# Editing a minibinder against a pyridoxamine 5'-phosphate oxidase family protein

The target, from Streptosporangiales: MSPQSPASPVSRELSRDEGLRFLGNVSFGRIVFISRAMPALRLVSHAMDDDALLVGLPYDSAIASLLSQVTRVVYEADLMDAATRLGWSVVLTGRAGLVEDPRELMRARRSLRPLPGERIDVVMRIRPELVTGFDIRAAGAPG

The 65-residue starting binder: DKDEFLKYIGKMAELFAKYGLKNPKILLKVAVIFLKLLDIYDNGDYDPEKAQELFKEFIKALKES

Predicted starting complex, target first:
Amino acid sequence: MSPQSPASPVSRELSRDEGLRFLGNVSFGRIVFISRAMPALRLVSHAMDDDALLVGLPYDSAIASLLSQVTRVVYEADLMDAATRLGWSVVLTGRAGLVEDPRELMRARRSLRPLPGERIDVVMRIRPELVTGFDIRAAGAPG
Amino acid sequence: DKDEFLKYIGKMAELFAKYGLKNPKILLKVAVIFLKLLDIYDNGDYDPEKAQELFKEFIKALKES
Repeated sequence: MSPQSPASPVSRELSRDEGLRFLGNVSFGRIVFISRAMPALRLVSHAMDDDALLVGLPYDSAIASLLSQVTRVVYEADLMDAATRLGWSVVLTGRAGLVEDPRELMRARRSLRPLPGERIDVVMRIRPELVTGFDIRAAGAPG
Repeated sequence: DKDEFLKYIGKMAELFAKYGLKNPKILLKVAVIFLKLLDIYDNGDYDPEKAQELFKEFIKALKES
């Protein structure tokens, strides 16, 4: 005898601070930016440093163009269970700048967990402007 | 006005976080539309009709298979 359908999952909107904390619980995400009028999407490693997001990137012509100006980017990270479709997602916007201080670079490289085959030539700091997120949990879970 | 424009930004951010990660092609498209909206805001052009048009494009992009 098959059980009846379970209660539908519930979605909770994350606060800014919760979203930043959830970003700290994973080590990679997706950065989207516009370089020379062309959109780009990169899978990249990240780490939280206080209230800023650090992102590791290879140095190529698209990244050089991005770093030549103060440019707003979109960053997304998530942790979703493929079977249950439960988990969380965070979207962040902010302005990206190059990390140039050698001590800060050294700390960033220790915190970043490179993806397989990833080259981290530069580190960008993204200062969050908008942070929006959702946490999708099974019905009846403590809120 | 600026408050109305900000409501579109907030709603688009909400929908992006909720639905935008379905696949890389949708993610790229909706993120670009979102960046366009933010760029208009950054230039001080708080025209709600421009925001509404981009919001319609955003919704259409989310509905693509």

Two binder helices lie across the target's β-strands. Helix 1 covers target Val91, Thr132 and Phe134, while helix 2 crosses a hydrophobic patch around target Val32, Leu41 and Val74. Binder Asp42 forms salt bridges with target Arg72 and Arg95.

Every structure and effect on binding here is computed, not measured. Each design is made from the best so far, called the reference, and compared with it.

## 1. A13L + L28W + V32I

Binder Ala13, Leu28 and Val32 touch target Thr132, Leu41 and Pro39, respectively. For this binder, the edits are predicted to hinder binding. No reliable pose emerges, perhaps because the larger side chains crowd the interface.

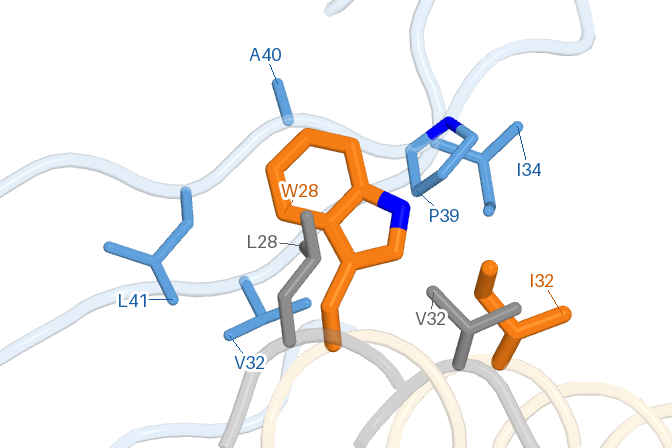
L28W + V32I near target Pro39 and Leu41, with old side chains gray, new ones orange and target residues blue. The close-ups each come from a single predicted structure, whose polar contacts are dashed; some don't hold up in repeat predictions, and the text doesn't count them.

## 2. L38I + D42Q

Binder Leu38 contacts target Arg72 and Thr93, beside Asp42's salt bridges. The edited binder should bind less avidly than the reference, according to the prediction. Its placement is uncertain, but neutral glutamine cannot preserve those charge pairs.

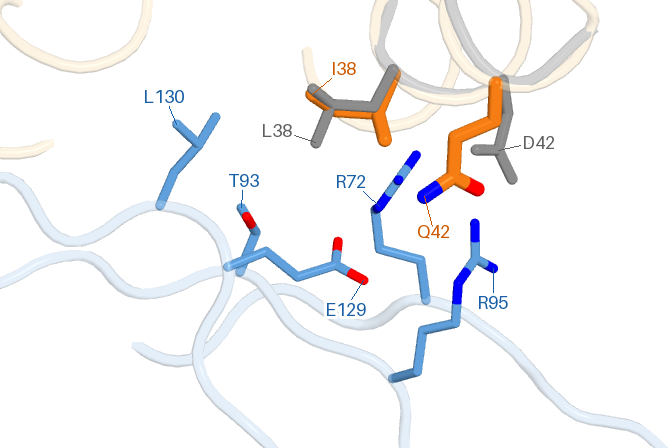
L38I + D42Q, overlaid on the earlier pose, near target Arg72 and Arg95.

## 3. L28F + L35A + L38I

Binder Leu35 nestles among target Val32, Ile34 and Val74, while Leu28 and Leu38 reach target Leu41 and Arg72. With these edits, the binder is expected to bind less tightly. It cannot be placed confidently; alanine may leave a hydrophobic gap.

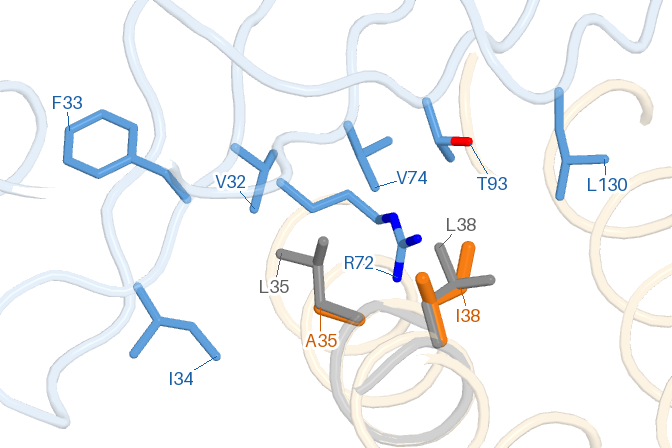
L35A + L38I, overlaid on the earlier pose, near target Ile34, Arg72 and Val74.

## 4. L27I

Binder Leu27, on helix 2, rests against target Arg30 and Leu41. L27I is predicted to hinder binding. The pose becomes uncertain, possibly because isoleucine, which branches next to the backbone, fits this helical position poorly.

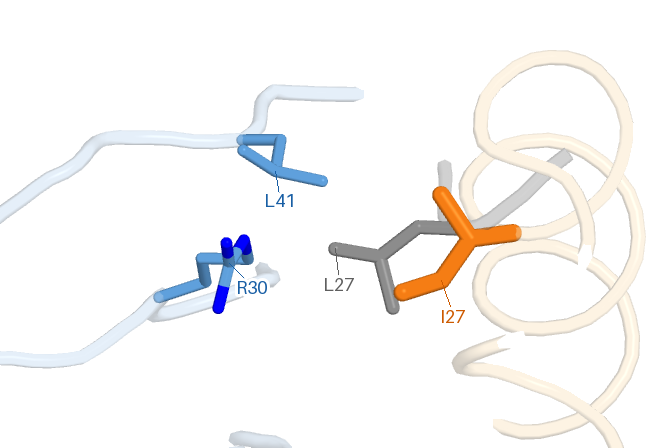
L27I beside target Arg30 and Leu41.

## 5. A13H + L21T + L27F

Binder Ala13 touches target Thr132, Leu21 meets target Glu76 and Asp78, and Leu27 meets target Arg30 and Leu41. This design is predicted to bind far more avidly and becomes the reference.

His13 hydrogen-bonds to target Thr93 and Thr132, Thr21 makes a backbone hydrogen bond with target Arg30, and Phe27 adds target Val32 and Glu76. Polar pairing and broader packing probably outweigh two backbone hydrogen bonds lost elsewhere, though no single edit can take credit.

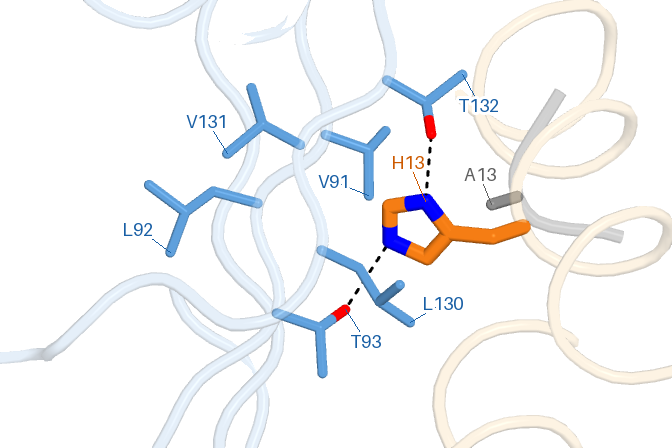
A13H among target Val91, Thr93 and Thr132.

## 6. I9T + A17F + L38I

Binder Ile9 grazes target Leu130, Ala17 sits against target Val91, Thr132 and Phe134, and Leu38 touches target Arg72. The edited binder is expected to bind less tightly. Phe17 reaches target Met80 and Ile136, the pose shifts, and His13 loses its hydrogen bond to target Thr93. The ring may be too bulky for alanine's spot.

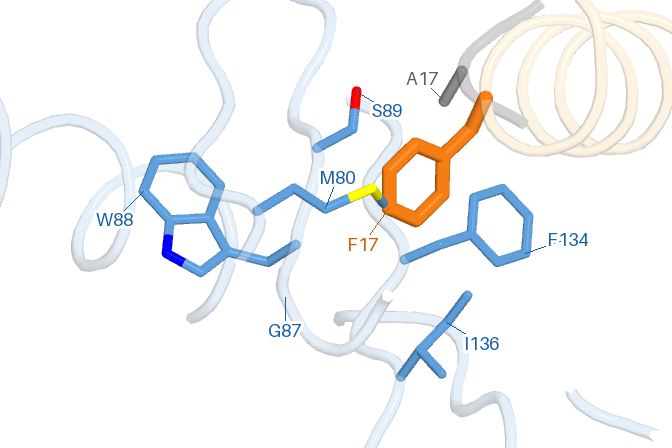
A17F near target Met80, Phe134 and Ile136, with the old binder overlaid on the new pose.

## 7. F34D

Binder Phe34 lies against target Thr93 and Leu130. F34D is predicted to hinder binding greatly. Aspartate only brushes target Val74 and Thr93, probably sacrificing packing while placing a charge in nonpolar surroundings.

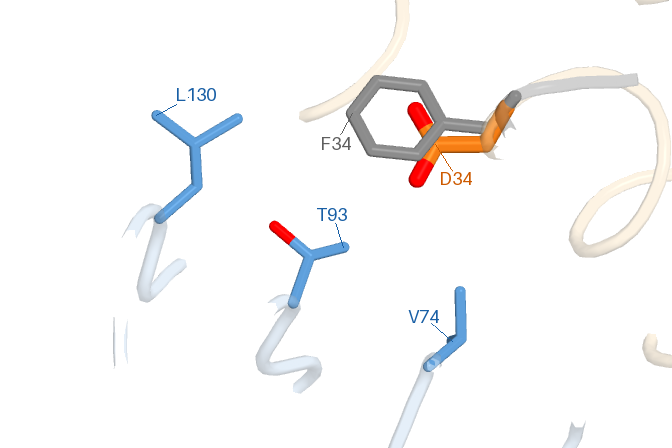
F34D near target Val74, Thr93 and Leu130.

## 8. L35F

Binder Leu35 fills the space by target Val32, Ile34 and Val74. With L35F, modelled binding is less avid than the reference's. The ring keeps those partners, but binder Ala31, Phe34 and Leu38 lose contacts, suggesting that it props its neighbors away.

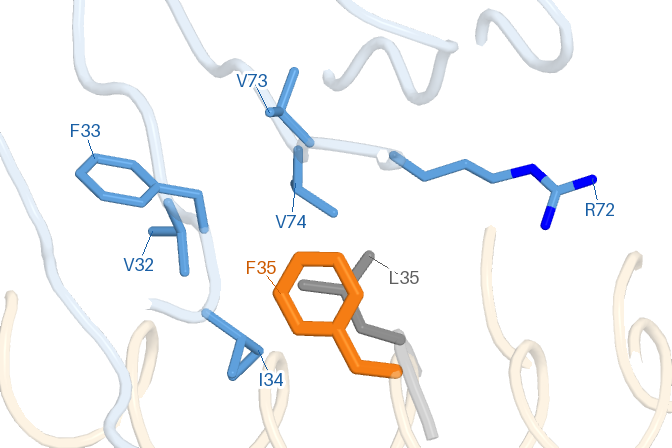
L35F among target Val32, Ile34 and Val74.

## 9. E14Q + P24D + A31K

Binder Glu14 sits near target Glu13, Pro24 skims target Arg30 and Leu41, and Ala31 tucks against target Val32 and Val74. With these edits, the binder is expected to bind far less tightly. It adopts a different pose, pairing Lys31 with target Asp121. The valine patch probably cannot accommodate a long, charged side chain.

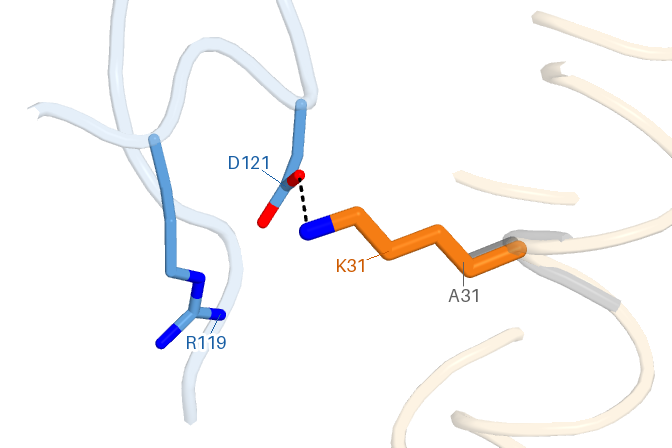
A31K near target Arg119 and Asp121, with the old binder overlaid on the new pose.

## 10. P24D + F27W + L38R

Binder Pro24 borders target Arg30 and Leu41, Phe27 covers both, and Leu38 touches target Arg72. Together, the edits are predicted to hinder binding severely. No dependable pose results; tryptophan's bulk and repulsion between the arginines are plausible causes.

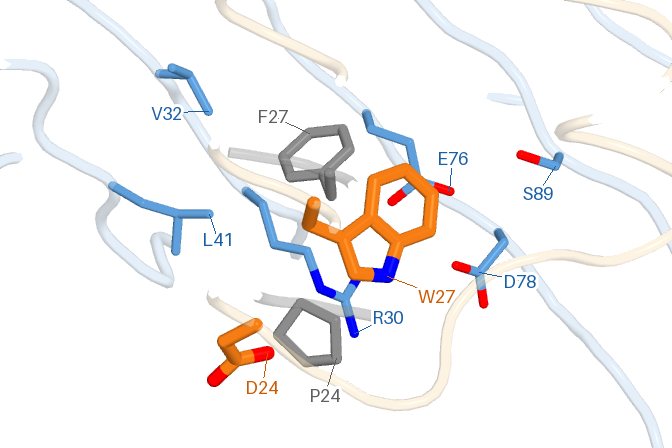
F27W + P24D near target Arg30, Leu41 and Glu76.

## 11. H13N + F16Y + L38F

Binder His13 bonds to target Thr93 and Thr132, Phe16 covers target Val74 and Val91, and Leu38 meets target Arg72. This design is predicted to bind far less avidly than the reference. Its pose is unresolved, though asparagine may be too short to bridge the threonines.

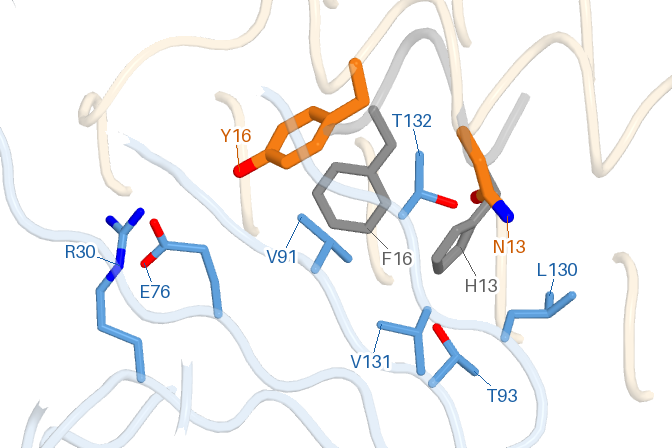
H13N + F16Y, overlaid on the earlier pose, near target Val91, Thr93 and Thr132.

## 12. E14K

Binder Glu14, on helix 1, faces the likewise negative target Glu13. With E14K, the binder is expected to bind more tightly, making it the new reference. Lys14 forms a salt bridge with target Glu13 and touches target Phe134, apparently turning repulsion into attraction.

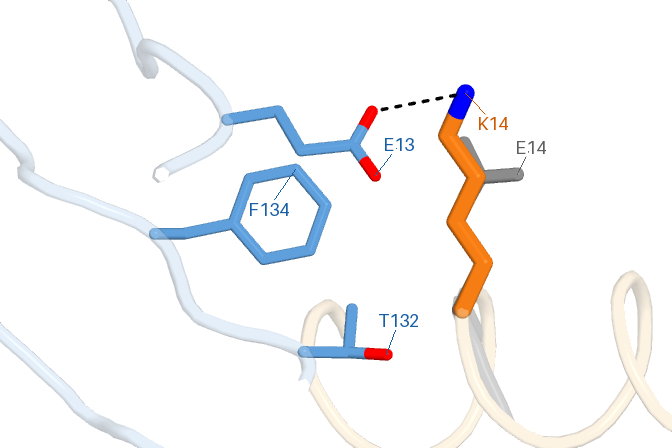
E14K beside target Glu13 and Phe134.

## 13. P24S

Binder Pro24 only grazes target Arg30. P24S is predicted to hinder binding. Serine gains a hydrogen bond to that arginine, so the local contacts do not explain the result. Proline's rigidity may matter.

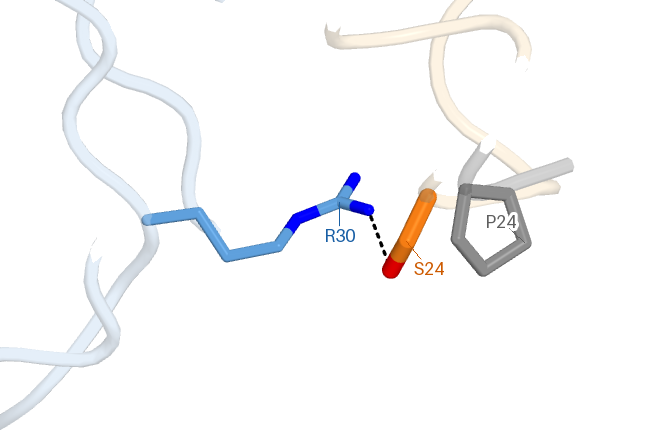
P24S beside target Arg30.

## 14. K18E + G20A + V32T

Binder Lys18 touches target Phe134, Gly20 has no consistent partner, and binder Val32 meets target Ile34 and Pro39. Computed binding is far less avid than the reference's. Glu18 keeps its partner and Ala20 gains none, while Thr32 loses target Ile34. These modest changes do not explain so large a drop.

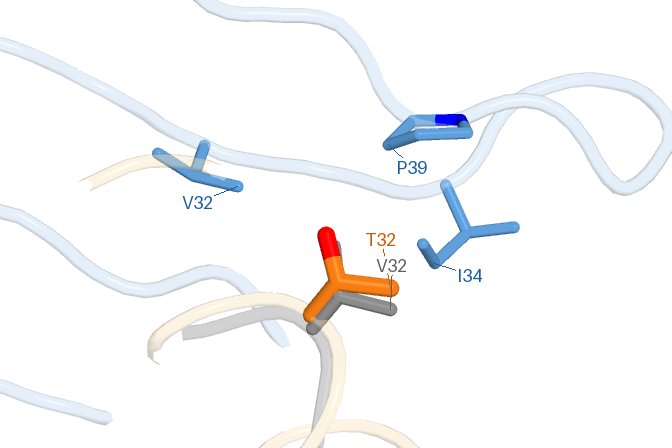
V32T near target Ile34 and Pro39.

## 15. H13I + F16M + A31I

Binder His13 bridges the target threonines, while Phe16 and Ala31 both touch target Val74. With these edits, the binder is expected to bind far less tightly. No trustworthy pose appears. Isoleucine cannot replace histidine's hydrogen bonds and may also crowd position 31.

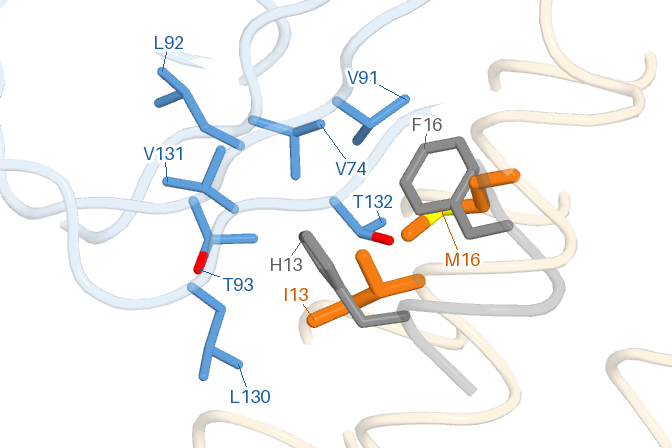
H13I + F16M near target Val74, Thr93 and Thr132.

## 16. F16V + T21Y

Binder Phe16 covers target Val74 and Val91, and Thr21 hydrogen-bonds with target Arg30 and Ser89. The pair is predicted to help binding and is carried forward.

Val16 retains target Val91, Tyr21 spreads across target Asp78, Met80 and Ser89, and Ala17 regains a backbone hydrogen bond with that serine. Shrinking one side chain while enlarging the other may seat helix 1 better.

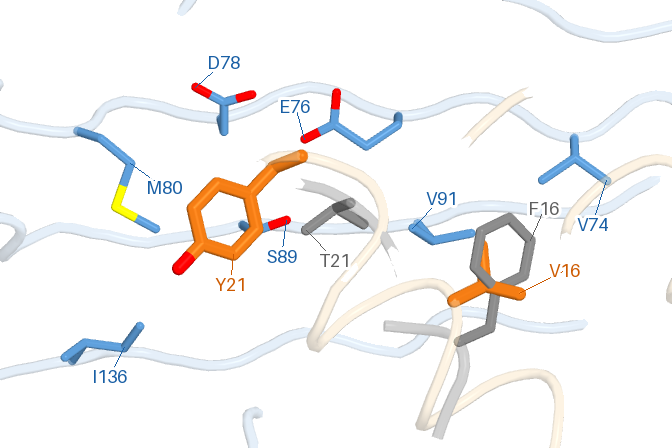
T21Y + F16V near target Asp78, Met80, Ser89 and Val91.

## 17. K14R + F27L + L28V

Binder Lys14 pairs with target Glu13, while Phe27 and Leu28 cover target Val32 and Leu41. This design is predicted to bind about as avidly as the reference, which stays. Arg14 touches target Glu13 without a salt bridge, and Leu27 and Val28 lose target Val74 and Val32, respectively. Conserving charge and hydrophobicity may be enough.

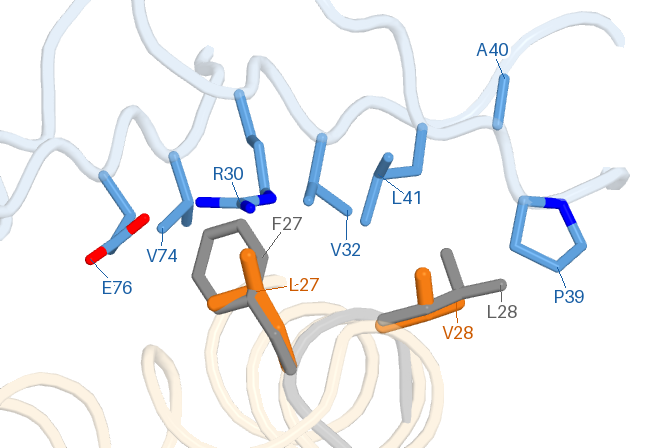
F27L + L28V near target Val32, Leu41 and Val74.

## 18. H13A + F27Y + L38Q

Binder His13 bonds to both target threonines, Phe27 spans target Arg30 and Val74, and Leu38 meets target Arg72. With these edits, the binder is expected to bind far less tightly. Ala13 keeps only target Leu130, and Tyr27 loses target Arg30 and Val74. A new hydrogen bond from Gln38 to target Thr93 apparently cannot compensate.

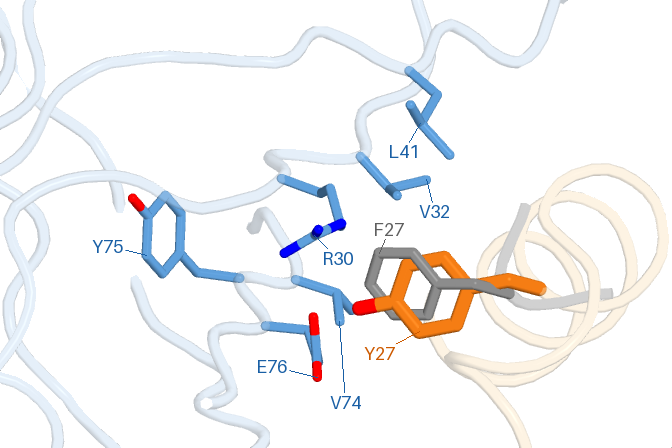
F27Y among target Arg30, Val32, Val74 and Glu76.

## What this target wants

Design 16 is the best overall, predicted to bind far better than the start through A13H + E14K + F16V + L21Y + L27F.

Its sequence: DKDEFLKYIGKMHKLVAKYGYKNPKIFLKVAVIFLKLLDIYDNGDYDPEKAQELFKEFIKALKES

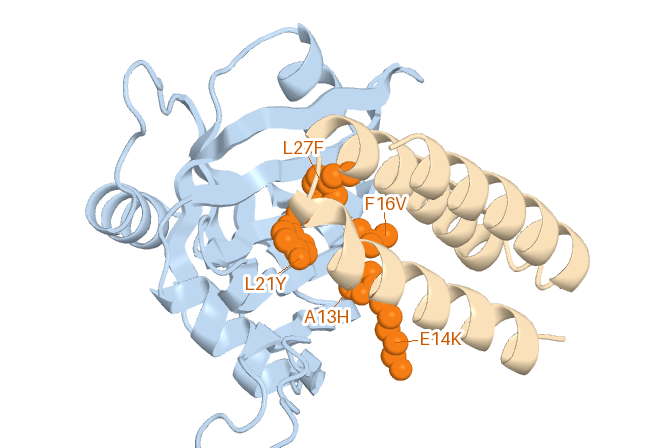
The final complex, with the target pale blue, the binder pale orange and side chains changed from the start as orange spheres.

On binder helix 1, the predictions favor histidine at 13 between target Thr93 and Thr132, a positive charge at 14 opposite target Glu13, a small residue at 17, and valine at 16 together with tyrosine at 21. Of these, only lysine at 14 is tested alone.

On helix 2, they favor a fitted hydrophobic face: phenylalanine or leucine at 27, leucine or valine at 28, alanine at 31, phenylalanine at 34 and leucine at 35. The best design also keeps Pro24, along with Leu38 and Asp42 against target Arg72.

Single edits argue against serine at binder position 24, isoleucine at 27, aspartate at 34 and phenylalanine at 35. Combined edits suggest, less firmly, avoiding bulk at 17 and 31, replacing His13 or neutralizing Asp42.